The target is a DUF2249 domain-containing protein from Halobacteria: MEPSMLDRTDAPTDRPTDHLDVRSLGPPEPLQRTLERLAELPDETVLLQRNDRVPRFLFPKLDDRGYAYETLERDDDVVTAIWKP

The starting binder is a nanobody of 119 residues: EVQLVESGGGLVQPGGSLRLSCAASGFDFRAFPMSWVRQAPGKGLEWVATIYGGGRRTDYVDSVKGRFTISRDNAKKSLYLQMNSLRAEDTAVYYCARAYASEGRFRYRGQGTLVTVSS

Folding the sequences together gives this model.
Amino acid sequence: MEPSMLDRTDAPTDRPTDHLDVRSLGPPEPLQRTLERLAELPDETVLLQRNDRVPRFLFPKLDDRGYAYETLERDDDVVTAIWKP
Amino acid sequence: EVQLVESGGGLVQPGGSLRLSCAASGFDFRAFPMSWVRQAPGKGLEWVATIYGGGRRTDYVDSVKGRFTISRDNAKKSLYLQMNSLRAEDTAVYYCARAYASEGRFRYRGQGTLVTVSS
């Protein structure tokens, strides 16, 4: 069993989490859906995006919007935690 | 392409110090936890330390706690390992690695830098 993803990142562990699985989506949907979800979420919520690859093109968009983030590679997926610092 | 290049290894006497460096390129360095792993002669890979993306949290294997300090400079895309109070059992090839979910498993690592601790 894998430990909690948040314990393996700098993400805050005491906030609500929301989950978005984009593995079944083709470009540009993973990026668009992630940004749309972030715009809807309360500032205190940490988004956990589950992807089949490192979301390289997401990072500049997150930087532009003032988000912190950290990506962890796993055997079957890639998870990126995204939060307001 | 992901590149990791380690440096700073050498021969040192027990009780000595060394500082290892790792230059990273080809990926968004600050987005990933980074680790040092080592391989002693004839042994498997051993995880040594991890530092997380913001540099706030660190973890160490018990045998190096209090002696080794992992750090990172995200602006320079560099990872460091300060090794103090070195012991013969620290002799190993040290690798910089992008961390993976399972300890001891790493997808990307450099060619390594040799640290020899000997009288």
């Amino acid at each position: 069993m894998e430990p909690s993803m948040l314990d393996r990142t700098d993400a805050p562990t005491d906030r609500p989490t929301d989950h978005l699985d984009v593995r079944s989506l083709g470009p540009p949907e993973p990026l668009q859906r992630t940004l749309e979800r972030l715009a809807e979420l309360p500032d205190e919520t940490v988004l956990l995006q589950r992807n089949d690859r490192v979301p390289r093109f997401l990072f500049p968009k997150l930087d532009d919007r003032g988000y912190a983030y950290e990506t962890l590679e796993r055997d079957d997926d890639v998870v990126t935690a995204i939060w307001k610092p | 392409e992901v590149q990791l290049v380690e440096s700073g290894g050498g021969l040192v006497q027990p009780g000595g110090s060394l500082r290892l460096s790792c230059a990273a390129s080809g990926f968004d360095f600050r987005a990933f936890p980074m680790s040092w792993v080592r391989q002693a002669p004839g042994k498997g890979l051993e995880w040594v330390a991890t530092i997380y993306g913001g540099g706030r949290r660190t973890d160490y294997v018990d045998s190096v706690k209090g002696r080794f300090t992992i750090s990172r400079d995200n602006a320079k895309k560099s990872l460091y390992l300060q090794m103090n109070s070195l012991r013969a059992e620290d002799t190993a090839v040290y690798y910089c690695a992008r961390a993976y979910a399972s300890e001891g498993r790493f997808r990307y690592r450099g060619q390594g830098t040799l640290v020899t601790v000997s009288s």

The site combines a strand of the target, Y69 to E73, with neighbouring helix and loop residues, and much of it is acidic. The nanobody's CDR1 lies against target V54, F59 and Y69, and pairs its backbone with target T71. CDR2 meets target L6 to D10 and E70, while CDR3 reaches target R8 and E73 to D75. Numbering runs sequentially along each chain, without an antibody scheme. All structures and binding effects here are computed predictions, and nothing has been measured.

## Design 1: Y52T

Y52T, in CDR2, scores above the start and becomes the best design so far. The tyrosine rests against target R8 and T9. Threonine keeps the T9 contact and adds a hydrogen bond to target D10, although binder G55 and R57 lose their backbone bonds to that aspartate. A hydroxyl on a short side chain seems better placed to reach the carboxylate.

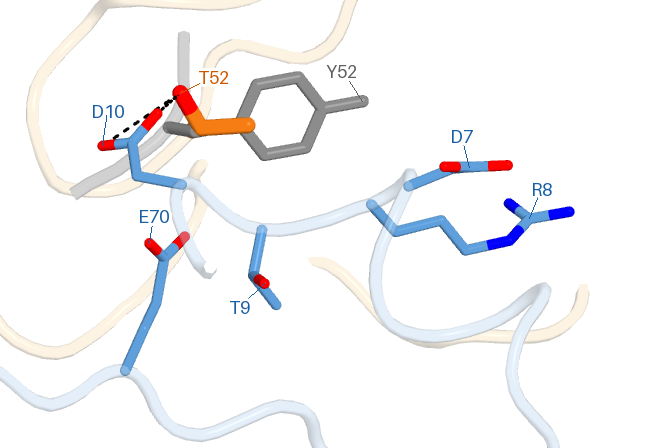
Y52T beside target D7, R8, T9, D10 and E70, with the old side chain gray, the new one orange and target residues blue. Dashes in these pictures mark polar contacts in a single prediction; a bond that most other predictions lack is treated as absent in the text.

## Design 2: G53H

Next door, G53H scores far below the best design so far and is dropped. Glycine's backbone hydrogen-bonds to target E70. With histidine, the complex cannot be placed reliably, so there are no new contacts to read. The ring may be too bulky where the loop approaches so closely.

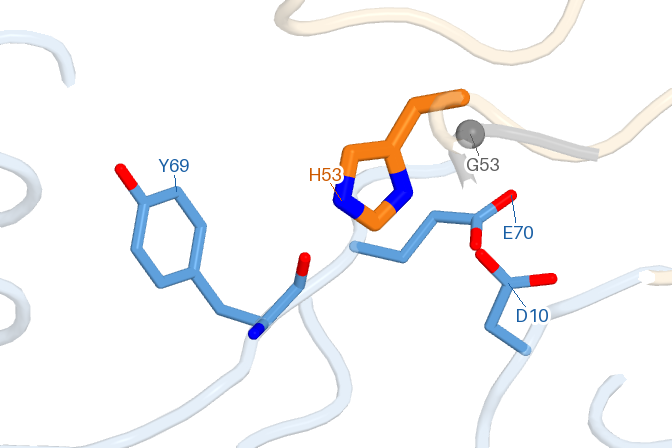
G53H with target D10, Y69 and E70.

## Design 3: A99W

The CDR3 swap A99W scores level with the best design so far and is not kept. Alanine only grazes target L72 and E73, whereas tryptophan lies against target R8 and L72. Evidently a large ring fits, but the extra contact brings no predicted benefit.

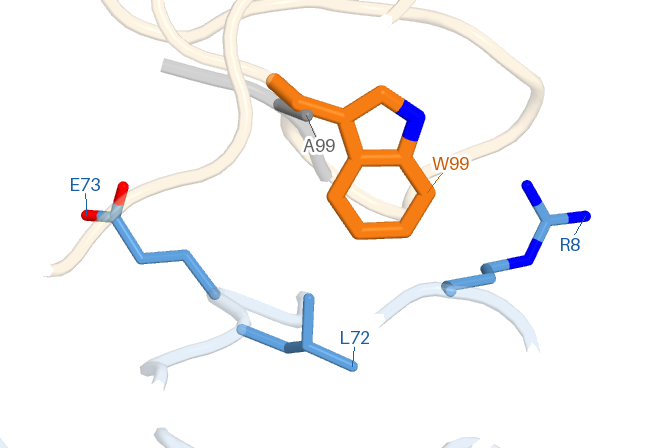
A99W near target R8, L72 and E73.

## Design 4: R98Y

With R98Y, also in CDR3, the score hardly moves, and arginine stays. Its salt bridge to target E73 gives way to a glancing tyrosine contact. The loop's other contacts rearrange, including a new backbone hydrogen bond from binder S102 to target D75, which may offset the lost charge pair.

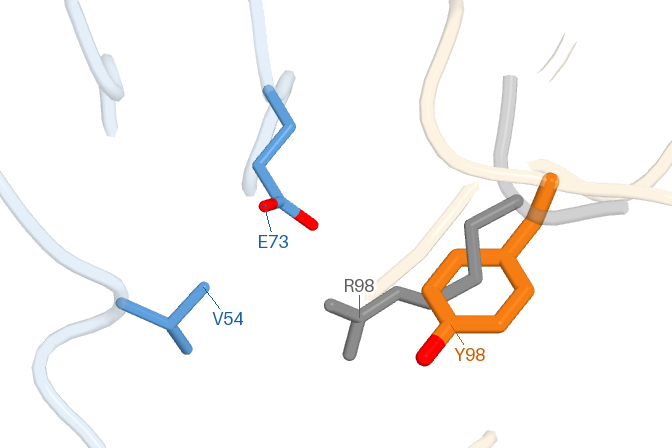
R98Y alongside target V54 and E73.

## Design 5: R57K+Y100D

R57K+Y100D scores above the best design so far, and both swaps are carried forward. In CDR2, the arginine bonds to the backbone of target D7, while lysine bonds to the backbone of target T9 and leans on that residue. In CDR3, aspartate gives up tyrosine's packing against target E73 and R74 and puts a negative charge near E73, which looks unfavorable. Binder S102, meanwhile, gains a hydrogen bond to target D75. Since the swaps come together, neither can take the credit alone.

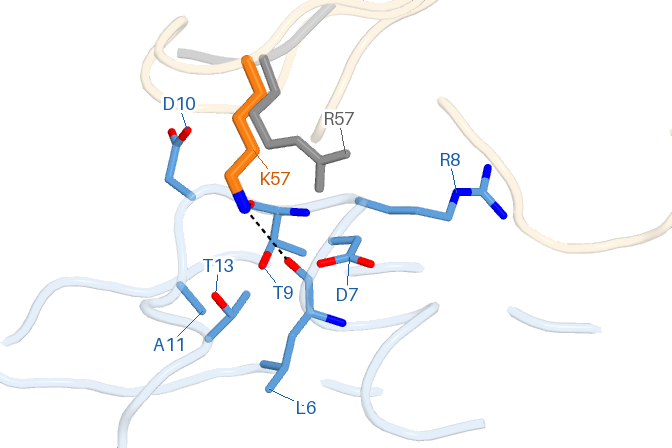
R57K among target L6, D7, R8, T9, D10, A11 and T13.

## Design 6: G53A

G53A scores about the same as the best design so far, so glycine remains. Alanine preserves the backbone hydrogen bond to target E70 and adds packing against it. Set beside histidine, this suggests that the CDR2 position accommodates a methyl group much more easily than a ring.

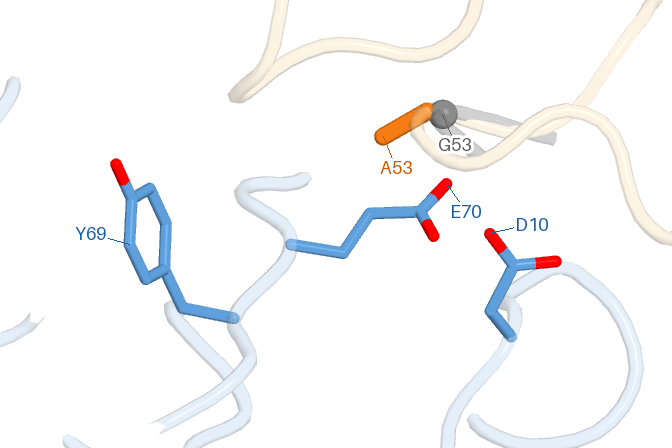
G53A with target D10, Y69 and E70.

## Design 7: A99G

A99G scores above the best design so far and takes its place. Alanine just brushes target L72, and glycine has no lasting contact. Elsewhere, binder F32 and P33 settle against target E73 and L72 respectively, and binder K57 bonds to the backbone of target D7, while binder A101 loses its hold on target L72 to R74. Because tryptophan is tolerated here, simple crowding is an unlikely explanation. Glycine's backbone freedom may instead let the loops seat differently.

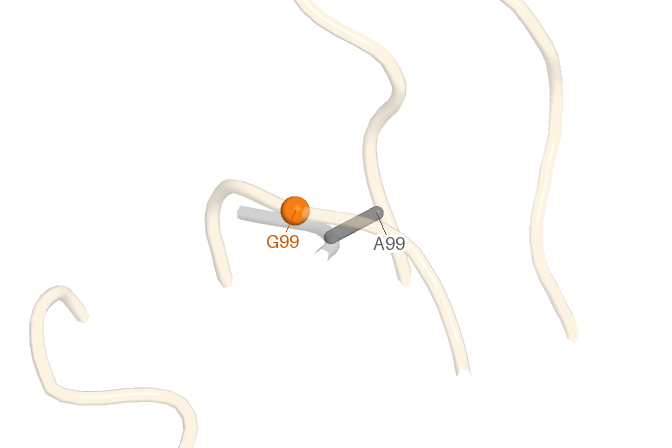
A99G, with no target residue near enough to draw.

## Design 8: D28T

In CDR1, D28T leaves the score essentially unchanged and is set aside. Aspartate and threonine both rest on target F59, so this contact does not appear to need a charge.

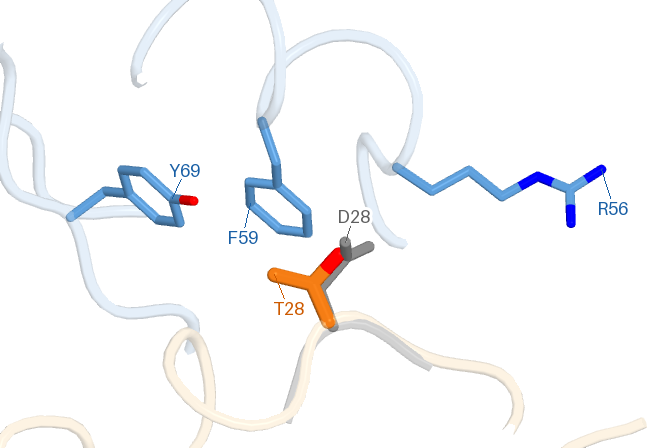
D28T near target R56, F59 and Y69.

## Design 9: R107K

R107K scores on a par with the best design so far and is not adopted. This CDR3 arginine only skims target E73, and the shorter lysine makes no persistent contact. There seems to be little to lose here.

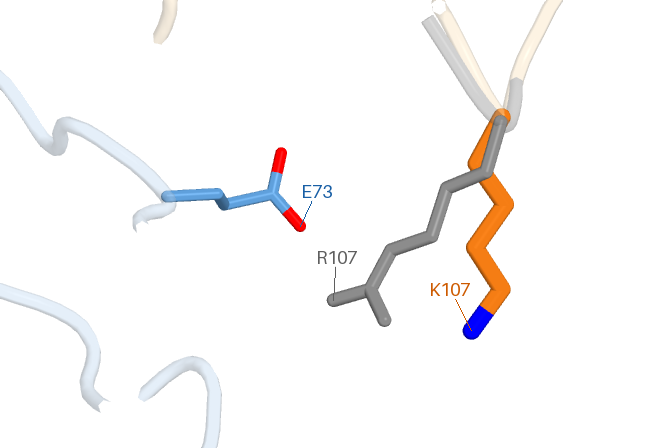
R107K beside target E73.

## Design 10: A31L

The CDR1 swap A31L scores far below the best design so far, and alanine stays. Both residues sit against target F59 and Y69 and pair backbones with target T71, so the local contacts do not explain the drop. However, binder D28 loses target F59, and binder G55 and K57 lose hydrogen bonds to target D10 and D7. Leucine may wedge the surfaces apart, a cost that new salt bridges to target R8 and D75 apparently cannot repay.

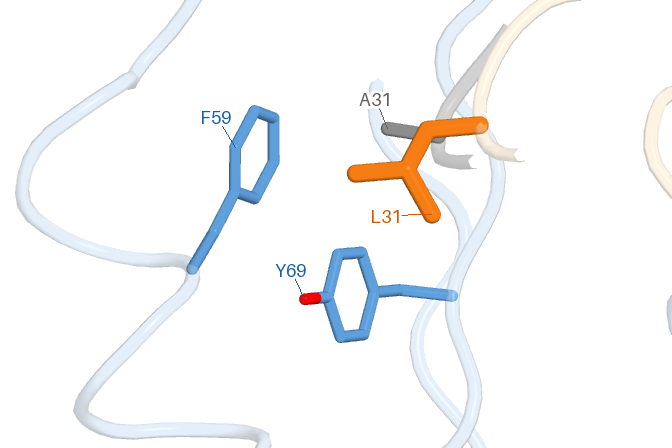
A31L against target F59 and Y69.

## Design 11: R30G+K57R

Together, R30G+K57R score level with the best design so far, and neither is kept. Binder position 30, in CDR1, is now marginal with either residue. At 57, arginine retains lysine's bonds to the backbone of target D7 and T9, adding one to target A11 and a salt bridge to D7. Either positive side chain seems to serve, though the two swaps could mask each other.

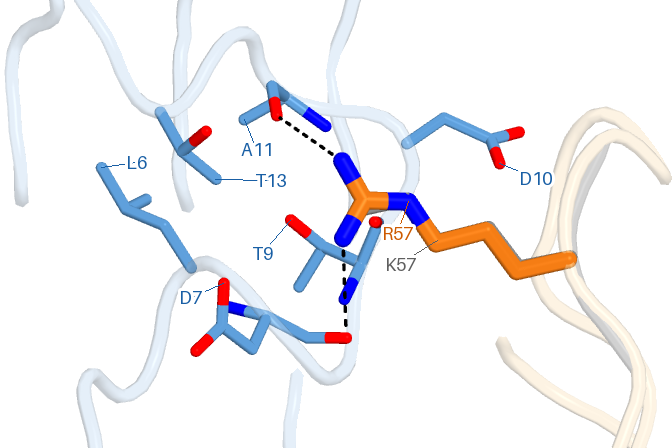
K57R among target L6, D7, T9, D10, A11 and T13.

## Design 12: R30L+E103K

R30L+E103K makes no appreciable difference to the score and is left behind. Leucine, like arginine, scarcely reaches target Y69. In CDR3, lysine replaces a glutamate lying close to target E73 but finds no stable partner. Removing that like-charge pairing sounds helpful, yet no advantage shows in this combination.

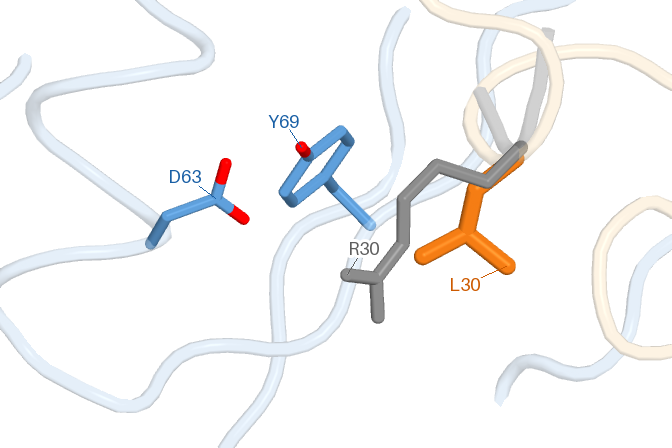
R30L near target D63 and Y69.

## Design 13: F32W+R56Y

F32W+R56Y scores below the best design so far and is discarded. In CDR1, phenylalanine touches target V54, F59, T71 and E73, and the larger tryptophan loses F59. In CDR2, tyrosine still lies against target D10 but lacks the backbone hydrogen bond that arginine makes to it. Either loss could contribute.

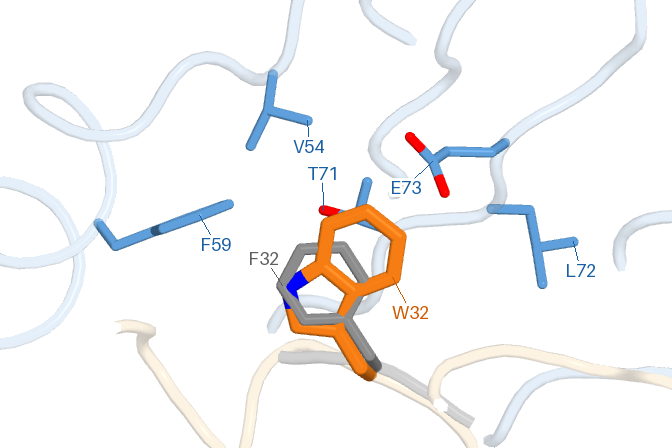
F32W surrounded by target V54, F59, T71, L72 and E73.

## Design 14: G53Y

With G53Y the design scores below the best so far, and glycine is retained. Tyrosine keeps the backbone bond to target E70 and adds packing against target D10, E70 and W83. More contact need not mean a better fit: as with histidine, accommodating a ring probably strains this part of CDR2.

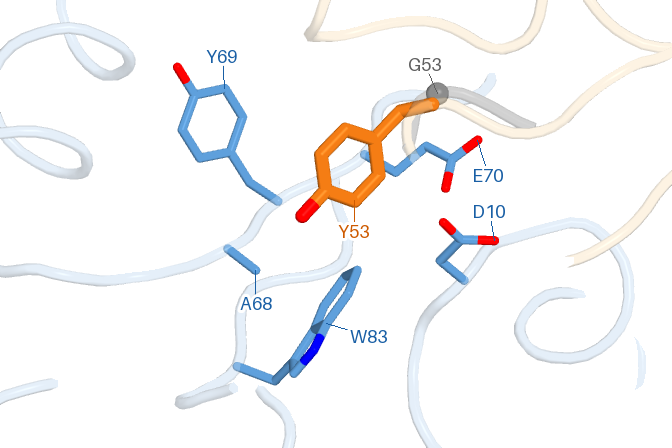
G53Y with target D10, A68, Y69, E70 and W83.

## Design 15: D28L+R56Y

D28L+R56Y scores about even with the best design so far and is not carried on. Leucine extends the contact at binder position 28 from target F59 to Y69 as well. Tyrosine again touches target D10 without the backbone bond. Its tolerance here points toward F32W as the liability in design 13, unless D28L is compensating.

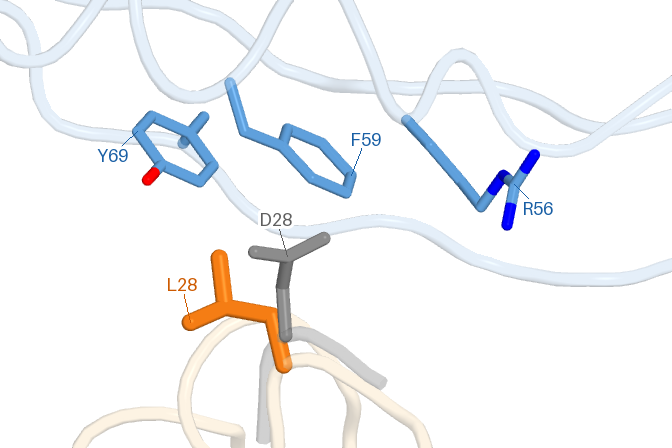
D28L near target R56, F59 and Y69.

## Design 16: Y108N

At the end of CDR3, Y108N scores much the same as the best design so far, so tyrosine stays. The ring makes only fleeting contact with target E73, and asparagine has no steady partner. Salt bridges appear from binder D59 to target R8 and from binder R105 to target D75, without a net gain.

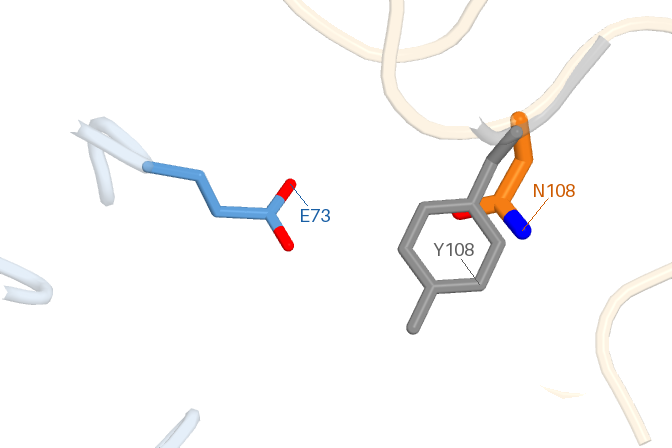
Y108N beside target E73.

## Design 17: R56V

The score holds steady with R56V, which is not kept. Valine maintains the packing against target D10 but loses the backbone hydrogen bond, while binder T52 gains packing on the same aspartate. Despite its acidic neighbour, this CDR2 position does not seem to require a positive charge.

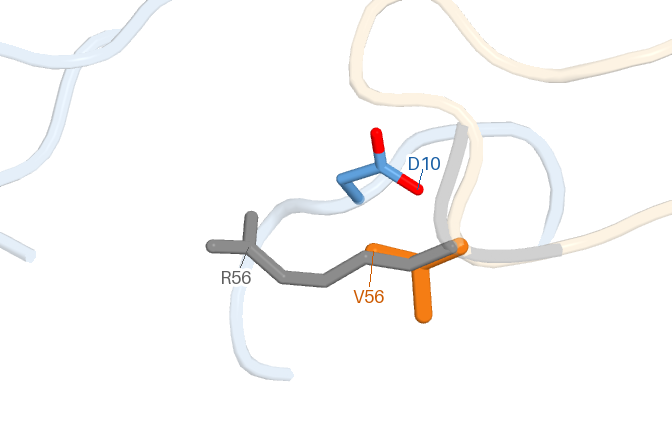
Binder swap R56V next to target D10.

## Design 18: K57D

K57D scores far below the best design so far and is rejected. Lysine donates hydrogen bonds to the backbone of target D7 and T9. Aspartate cannot do this, and hardly engages target D7, T9 or D10. It also brings a negative charge toward two target aspartates, so lost bonds and repulsion probably act together.

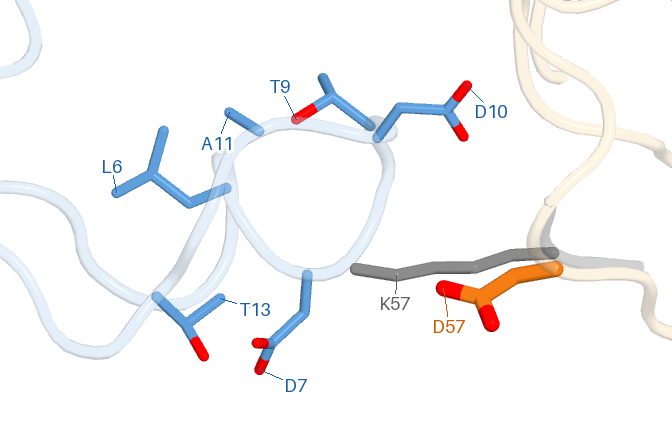
K57D among target L6, D7, T9, D10, A11 and T13.

## Design 19: F32G+R107Y

F32G+R107Y scores far below the best design so far, and neither swap is retained. Glycine removes the ring that spans target V54, F59, T71 and E73, and binder R98 loses its salt bridge to E73. Tyrosine at 107 gains contact, lying on target E73 and bonding to the backbone of target R74. The missing phenylalanine is therefore the likelier cause, although it is not tested alone.

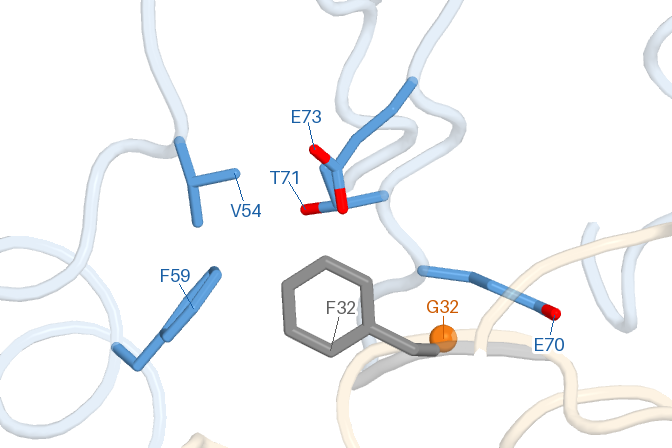
F32G with target V54, F59, E70, T71 and E73.

## The final design

The best overall is design 7, carrying Y52T+R57K+A99G+Y100D: EVQLVESGGGLVQPGGSLRLSCAASGFDFRAFPMSWVRQAPGKGLEWVATITGGGRKTDYVDSVKGRFTISRDNAKKSLYLQMNSLRAEDTAVYYCARGDASEGRFRYRGQGTLVTVSS

It scores far above the start, and its interface is predicted with confidence. In this model, binder D100 forms a salt bridge with target R8, and binder S102 hydrogen-bonds to the same arginine, which may explain how an added acid suits such an acidic site.

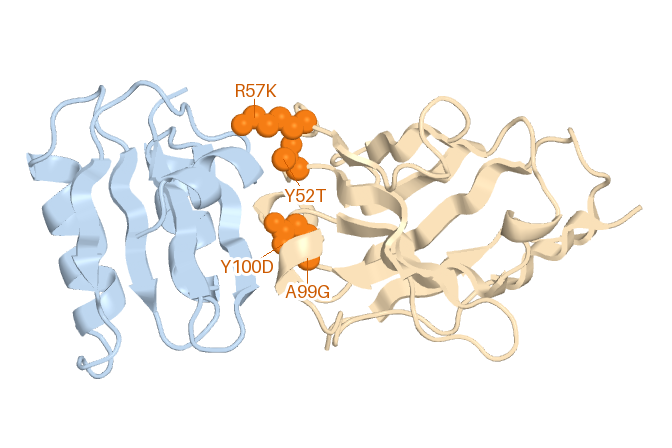
The whole final complex, with the target pale blue, the binder pale orange and side chains that differ from the start as orange spheres.

## What this target wants

The predictions favor an interface carried by closely fitting CDR1 and CDR2 loops. In CDR1, that means a small alanine at 31, against target F59 and Y69, and probably phenylalanine at 32, whose replacements are only tested in pairs. In CDR2, they favor threonine at 52 to bond with target D10, glycine or alanine at 53 beside target E70, and a positive hydrogen-bond donor, lysine or arginine, at 57. In CDR3, glycine is preferred at 99, and aspartate at 100 can pair with target R8, though its separate contribution is unknown.

Binder positions 28, 30, 56, 98, 103, 107 and 108 each accept a swap with little predicted effect, and extra contacts alone are a poor guide to improvement. The changes the predictions argue against are added bulk at 31, rings at 53, a negative charge at 57 and, most likely, removing or enlarging the ring at 32.